The target is the NBR1-Ig-like domain-containing protein from Thermomonosporaceae.

Target sequence: MRASNPPAAPPRHRGDAATFIADITLPDCTRVGTGKTVTKVWRLKNSGKVPWEGYSLRRIDVPQRADQCQTISDVPIDDTRPGKMVDIRTDITTPRKPGLCYVRFKMVDASGKVAFPGSRPVNFQIIVQ

Starting minibinder sequence: VKITEAMKMADKINETLKKDNSEEALLLLKKEVENSKKLSEYEKEQLINMAQDIFDTLRGNYEI

A model of the two together, with the target as the first chain:
């Protein structure tokens, strides 16, 4: 793979780092019916040296378009010590019309500041039909 | 049930990358999306980002 440059921005807190482990539910391009509420679960790992306390995944494509899946804006992340994994859960409500839901989140710290400004967003991708 | 052009493209991206997760396959898919006359600019942005995310996930765990 030809790598682009690494993210230019360091983590907000020195030594902080996160690793995406798995889509526990709703793997990419899972089909979900229109007007349904289902639960998305991501698994992440605190791969840095900073304890996560009061962190959240914050939806970044705001305001939420009516034709996209609806979620809460800030999905809480359980307190997670360095080296530990955490499952992060949120409900997703699909729109009434067929289409794509592509929804992106960035991790924010307890003060509401983006923890990893240069990061690749955490996301879900659903085919609604 | 109506199947949109964006849904068809998402399926194609997902199926193609599962069979061939090369950088060349990713590039060709992104170009197909960019050149489509049937997708809105919003849908193009969605699909290009989705393609990148699918590609990265298939290669394993990654640092956020």

All structures and binding effects described here are predicted by computation, not measured in a laboratory.

Round 1 tries N61L on the starting sequence, our first working design, and is predicted to leave a poorer binder. The binder's Asn61 lies in the loop after helix 3 and rests against target Ile21. Leucine might seem a natural partner for isoleucine, but it makes the same contact and adds nothing. The contacts do not explain the decline, and Asn61 stays.

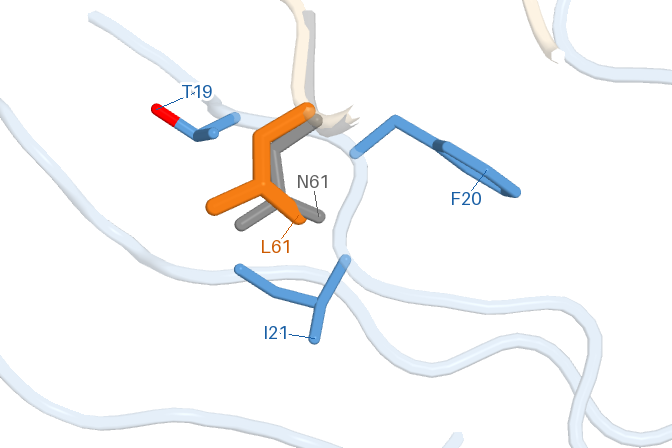
N61L beside target Thr19, Phe20 and Ile21, with the old side chain gray, the new one orange and target residues blue. Only one of the repeated predictions is pictured each time, with dashes for its possible hydrogen bonds; the text counts only contacts that most of the models share.

Round 2 tries Q46F, which in terms of predicted binding is a step backward from the working design. Gln46, on binder helix 3, hydrogen-bonds to target Gln68 and lies against Tyr102. Phenylalanine gives up that bond and spreads across target Leu100, Cys101, Tyr102, Gln125 and Ile126, with a backbone hydrogen bond to Gln125. Meanwhile, binder Met7, Asn14 and Tyr42 lose contacts, and binder Asp53 comes near the like-charged target Asp28. The ring probably gains its surface by unsettling the rest of the interface.

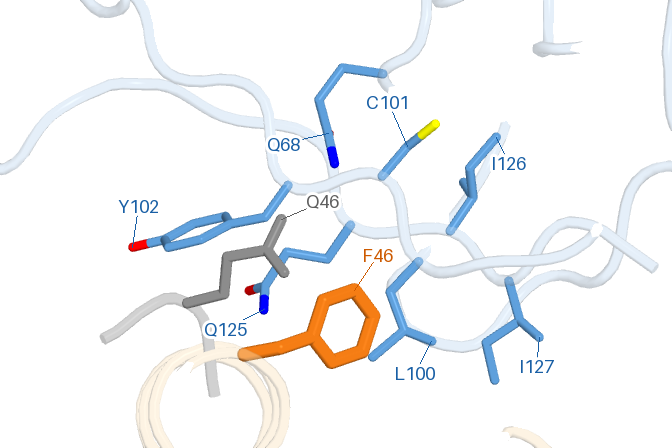
Q46F with target Gln68, Leu100, Tyr102 and Gln125 among the surrounding residues.

In round 3, the computed effect of A6T on binding, judged against the working design, is a reduction. Position 6, on binder helix 1, touches target Leu100 as either alanine or threonine, while binder Gln46 switches its hydrogen bond from target Gln68 to the backbone of Tyr102. Threonine is branched close to the backbone, partly polar and less comfortable in a helix, so it may suit this hydrophobic spot less well.

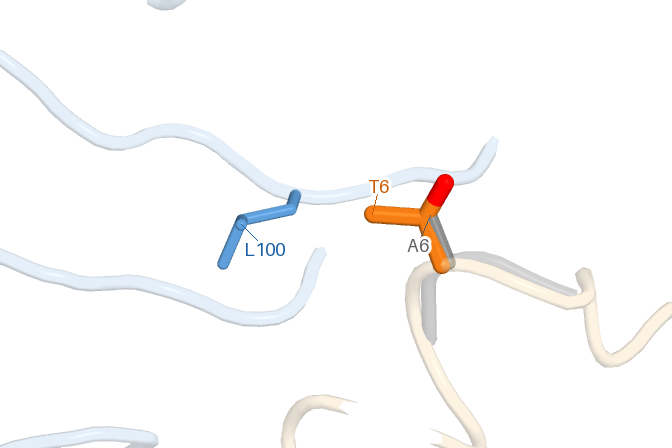
A6T next to target Leu100.

If F55Y is introduced, as in round 4, the predicted verdict is essentially no change. Neither ring at this position on binder helix 3 holds a lasting contact with the target, so the added hydroxyl has little to offer. Elsewhere, binder Tyr42 gains a hydrogen bond to target Arg65, and binder Gln46 loses its bond to target Gln68. The working design keeps Phe55.

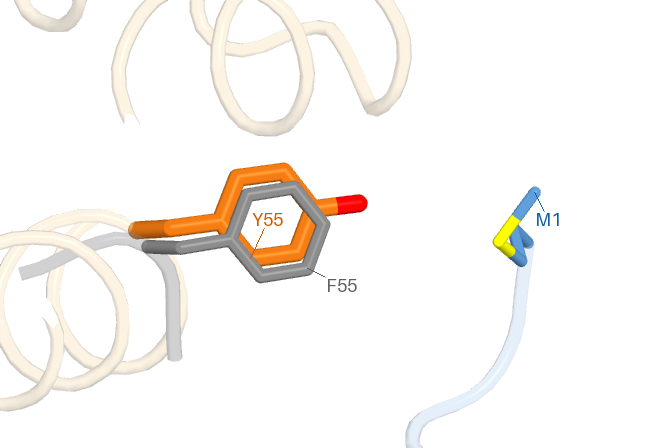
F55Y shown with target Met1.

With D11E introduced in round 5, predicted affinity falls below that of the working design. Asp11, on binder helix 1, forms a salt bridge with Arg31 on a target strand. Glutamate preserves the bridge and also reaches target Ile127, although binder Gln46 again lets go of target Gln68. That bond also vanished in round 4 without harm, making it an uncertain explanation. Perhaps the shorter acid simply fits the spacing better.

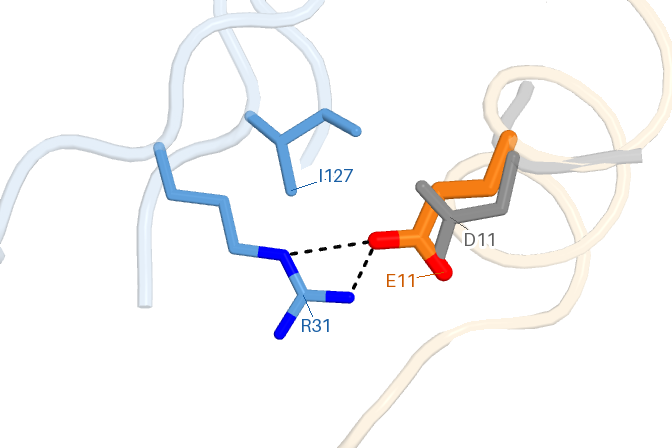
D11E with target Arg31 and Ile127.

Against the working design, round 6's D53L is predicted to leave a much poorer binder. Asp53, on binder helix 3, hydrogen-bonds to target Tyr102 and Asn123, both on strands. Leucine has a similar branched shape, but its side chain cannot accept hydrogen bonds. The edited binder has no reliably modelled placement, so there are no new contacts to compare. The likely lesson is that this site needs a polar partner.

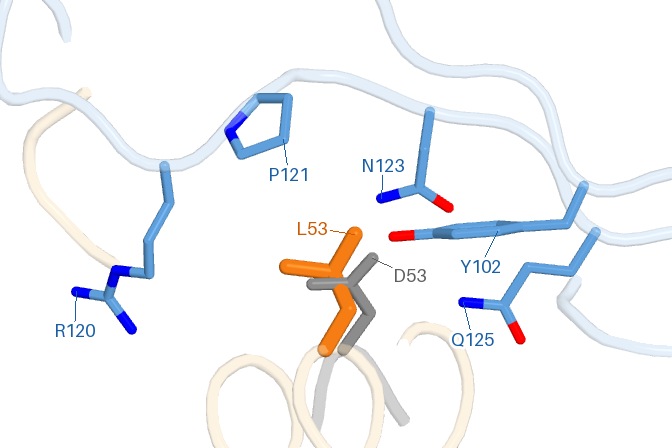
D53L among target Tyr102, Arg120, Pro121, Asn123 and Gln125.

Round 7 brings I54M, a step down from the working design in modelled binding. Ile54, on binder helix 3, sits against target Asp28 and Gln125. Methionine retains only Asp28, while binder Gln46 picks up a hydrogen bond to the backbone of target Tyr102. The compact, branched isoleucine may fill this space better than a long, flexible chain.

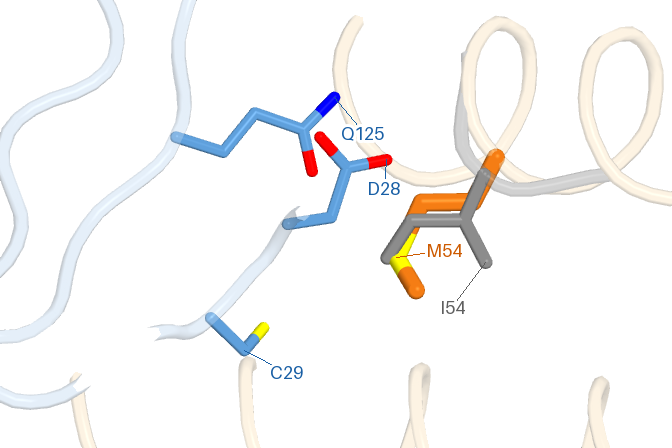
I54M near target Asp28, Cys29 and Gln125.

In round 8, the predicted effect of I64N on binding is a large reduction from the working design. Ile64, the binder's last residue, makes a backbone-to-backbone hydrogen bond with target Ala18 and nestles among Ala18, Thr19, Phe20, Leu44 and Val122. With asparagine, no trustworthy arrangement of the complex emerges. A polar amide is costly to bury in such a largely hydrophobic pocket, which suggests that this side chain anchors the binder's tail.

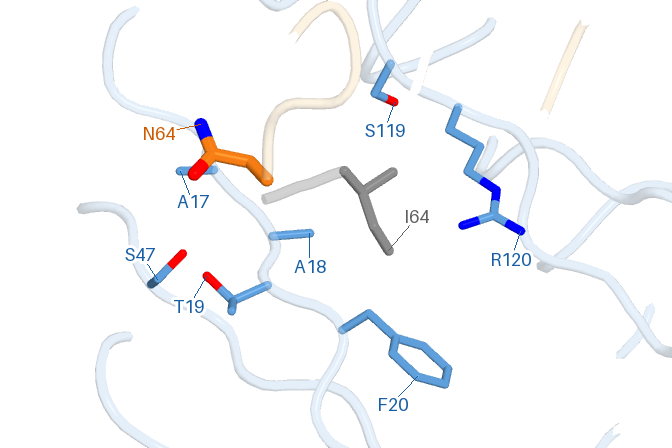
I64N with target Ala18, Thr19 and Phe20 among the nearby residues.

If V1Q and M50L are introduced together, in round 9, the computed verdict is weaker binding than the working design. At the binder's amino terminus, Val1 touches target Gln129, whereas glutamine finds no settled partner. On binder helix 3, Met50 spans target Leu100, Tyr102 and Gln125, but leucine reaches only Gln125 and lacks the backbone hydrogen bond to it. Binder Asn14, Ile54 and Asn61 lose contacts too. The interface appears to loosen, though the cost cannot be assigned to either edit alone.

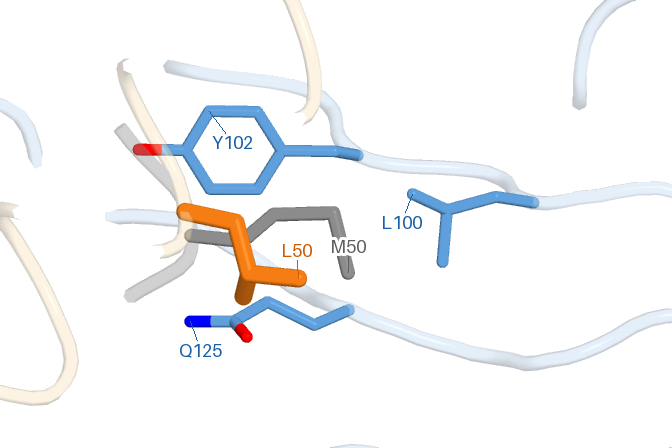
M50L facing target Leu100, Tyr102 and Gln125.

With Y62H introduced in round 10, modelled affinity drops relative to the working design. Tyr62, in the binder's tail, pairs its backbone with that of target Phe20 and lays its ring against Phe20 and Arg120. Histidine keeps the backbone bond but loses the ring contacts. Binder Asn61 also leaves target Ile21, and binder Gln46 trades target Gln68 for the Tyr102 backbone. The smaller, more polar ring probably covers this surface too poorly.

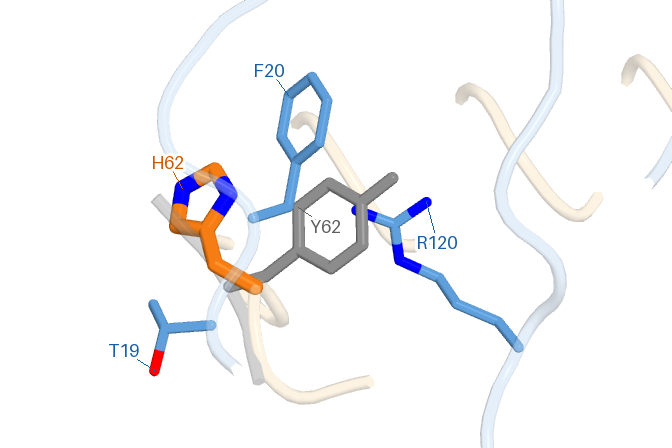
Y62H beside target Thr19, Phe20 and Arg120.

Against the working design, D11F in round 11 is predicted to give a weaker binder. Phenylalanine replaces the salt bridge to target Arg31 with packing against Cys29 and Ile127. New contacts appear elsewhere, including a hydrogen bond from binder Asn14 to target Gln125, but binder Met50 leaves target Leu100 and binder Asp53 loses its hydrogen bond to target Asn123. Taken with round 5, this suggests that position 11 prefers a short acid to a larger residue reaching Ile127.

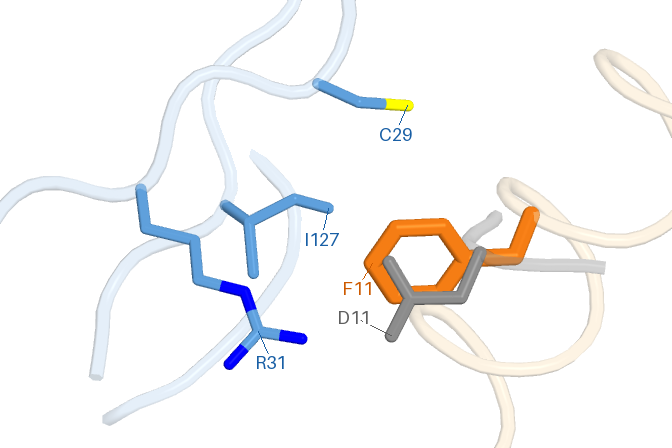
D11F with target Cys29, Arg31 and Ile127.

Round 12 tries T57K, which in terms of predicted binding is an improvement over the working design. Thr57, on binder helix 3, only grazes target Phe20, Asp23 and Asp28. Lysine forms salt bridges with both aspartates, hydrogen-bonds to target Asn123 and packs against Phe20 and Asp28. Its long hydrocarbon stem and positive tip seem well matched to an aromatic ring beside an acidic patch. T57K is carried forward.

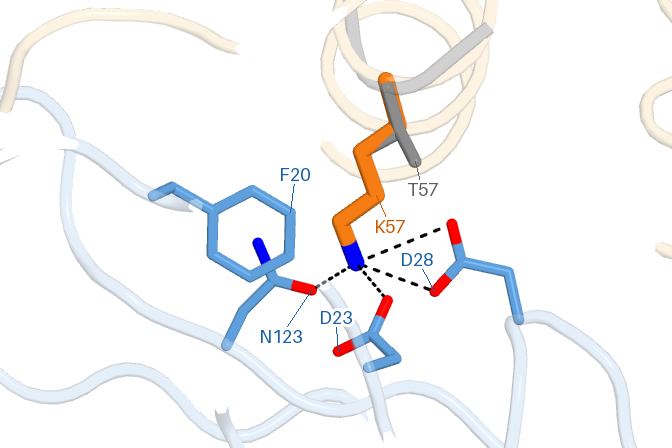
T57K with target Phe20, Asp23, Asp28 and Asn123.

In round 13, the computed effect of N49H with N61D, judged against the new working design, is about neutral. Histidine at position 49 of binder helix 3 leans on target Tyr102 as asparagine did, while aspartate at position 61 drops the contact with target Ile21. Binder Tyr62 and Ile64 lose their backbone bonds to the target, and binder Lys57 packs less against target Asp28, but Tyr62 gains hydrogen bonds to target Asn123 and the Pro121 backbone. These changes may roughly cancel, and neither edit is kept.

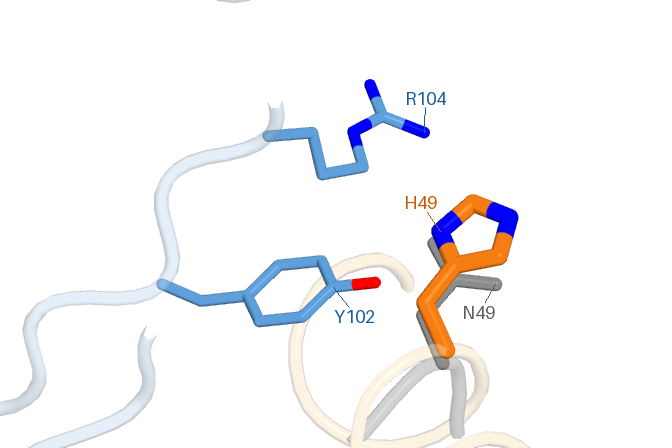
N49H near target Tyr102 and Arg104.

If Q46Y and Y62V are introduced, as in round 14, the predicted verdict is a severe impairment relative to the working design. Tyrosine at binder position 46 exchanges the hydrogen bond to target Gln68 for packing on Tyr102. Valine at 62 keeps both the backbone bond and the contact with target Phe20. Binder Ala6, Ile54 and Lys57 lose packing against target Leu100, Gln125 and Asp28, respectively. The result echoes the earlier setbacks from a ring at 46 and a smaller residue at 62, but their shares here cannot be separated.

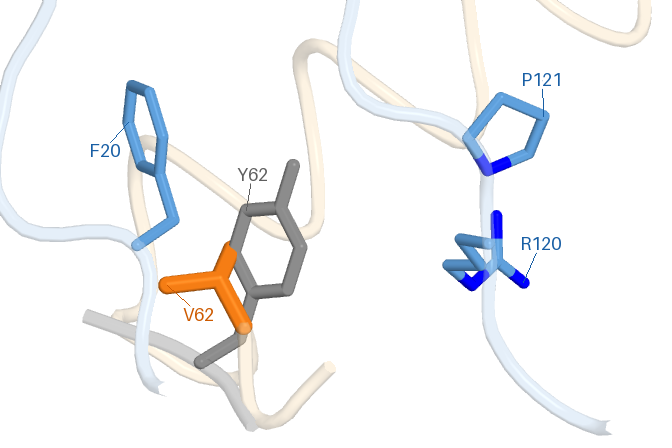
Y62V beside target Phe20, Arg120 and Pro121.

With V1Q and I64V introduced in round 15, predicted affinity rises above that of the working design. Binder Gln1 touches target Pro98, where Val1 touched Gln129. Binder Val64 keeps the backbone bond to target Ala18 and the packing against Ala18, Phe20 and Leu44, exchanging Thr19 for Val122. Unlike asparagine, valine preserves the hydrophobic character this pocket seems to need. Neither edit has been tried alone, so the credit belongs to the pair, and both are carried forward.

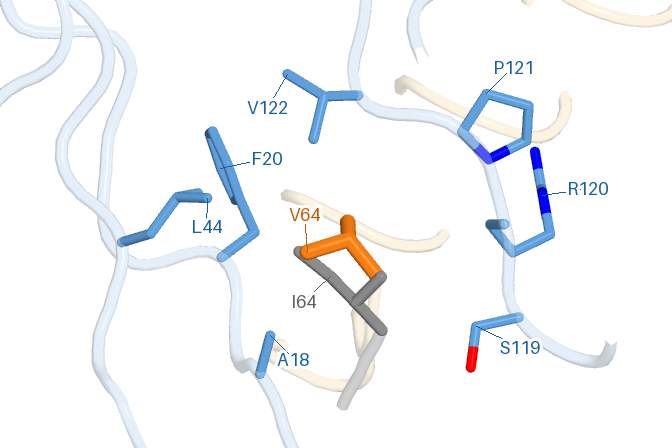
I64V with target Ala18, Phe20, Leu44 and Val122 among its neighbors.

Against the working design, round 16's D11E and L47F are predicted to leave a far poorer binder. As before, binder Glu11 keeps the salt bridge to target Arg31 and adds Ile127. Phenylalanine at position 47, on binder helix 3, touches target Leu100 just as leucine did. However, binder Ala6 and Ala10 lose Leu100, and binder Met7 loses target Pro98. The bulky ring may push helix 1 away, although D11E was already unfavorable alone and may share the blame.

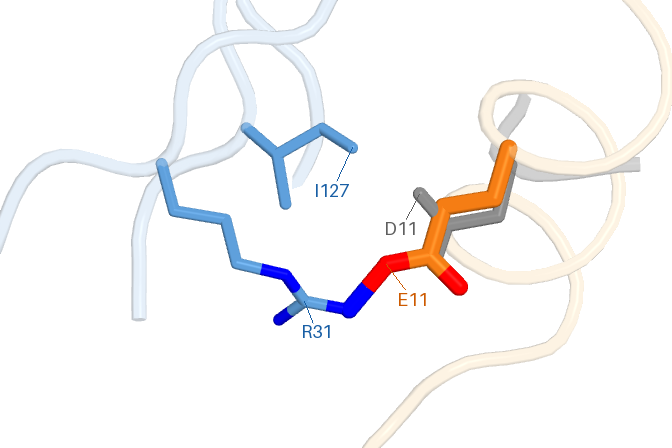
D11E shown with target Arg31 and Ile127.

Round 17 tries M50N, which in terms of expected binding is a gain over the working design. Binder Met50 lies across target Leu100, Tyr102 and Gln125. Asparagine gives up Leu100, stays against the other two, and hydrogen-bonds to target Asp28 and Gln125. Binder Tyr42 gains contact with target Gln68, while binder Ile54 loses target Gln125 and binder Lys57 loses its Asp28 packing and Asn123 hydrogen bond. The amide probably satisfies polar neighbors in a way that neither methionine nor round 9's leucine can. M50N is kept.

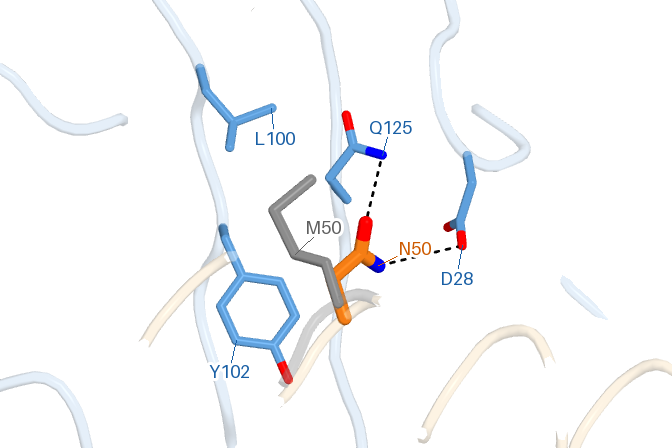
M50N among target Asp28, Leu100, Tyr102 and Gln125.

The best design overall carries V1Q, M50N, T57K and I64V. It is predicted to bind far better than the starting design, and its interface is modelled with confidence.

Final sequence: QKITEAMKMADKINETLKKDNSEEALLLLKKEVENSKKLSEYEKEQLINNAQDIFDKLRGNYEV

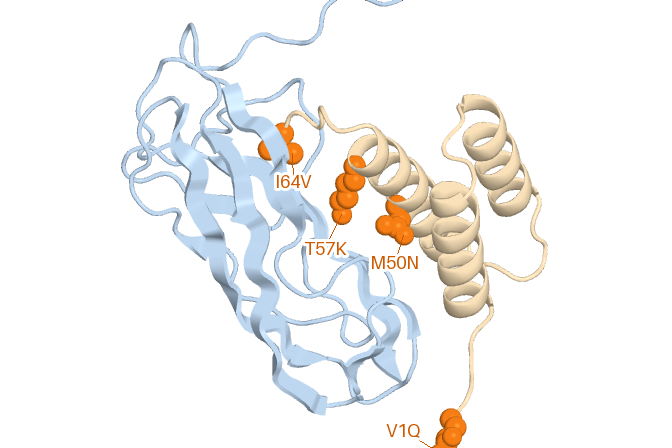
The final complex, with the target pale blue, the binder pale orange and side chains that differ from the start as orange spheres.

For this target, the predictions favor a polar center flanked by closely fitted hydrophobic contacts. At the center, binder Asp53 hydrogen-bonds to target Tyr102 and Asn123, and an amide at binder position 50 serves target Asp28 and Gln125, with a compact isoleucine nearby at 54. Charges are best matched to their neighbors: lysine at binder position 57 for target Asp23 and Asp28, a short acid at 11 for target Arg31, and binder Asp53 and Asp56 for target Arg120.

On one flank, binder Ala6 and Leu47 cover target Leu100, while binder Met7 lies against target Pro98 and Ile127. On the other, the binder's tail pairs its backbone with target Ala18 and Phe20. There the predictions favor tyrosine at 62 and a branched hydrophobic residue at 64, facing target Leu44 and Val122.

The predictions argue against a hydrophobic replacement for binder Asp53, a polar residue at 64, a smaller side chain at 62, and aromatic rings in place of Gln46. They also discourage added bulk at binder positions 6 and 11, and possibly 47, since a larger side chain can add local contacts while costing others across the interface.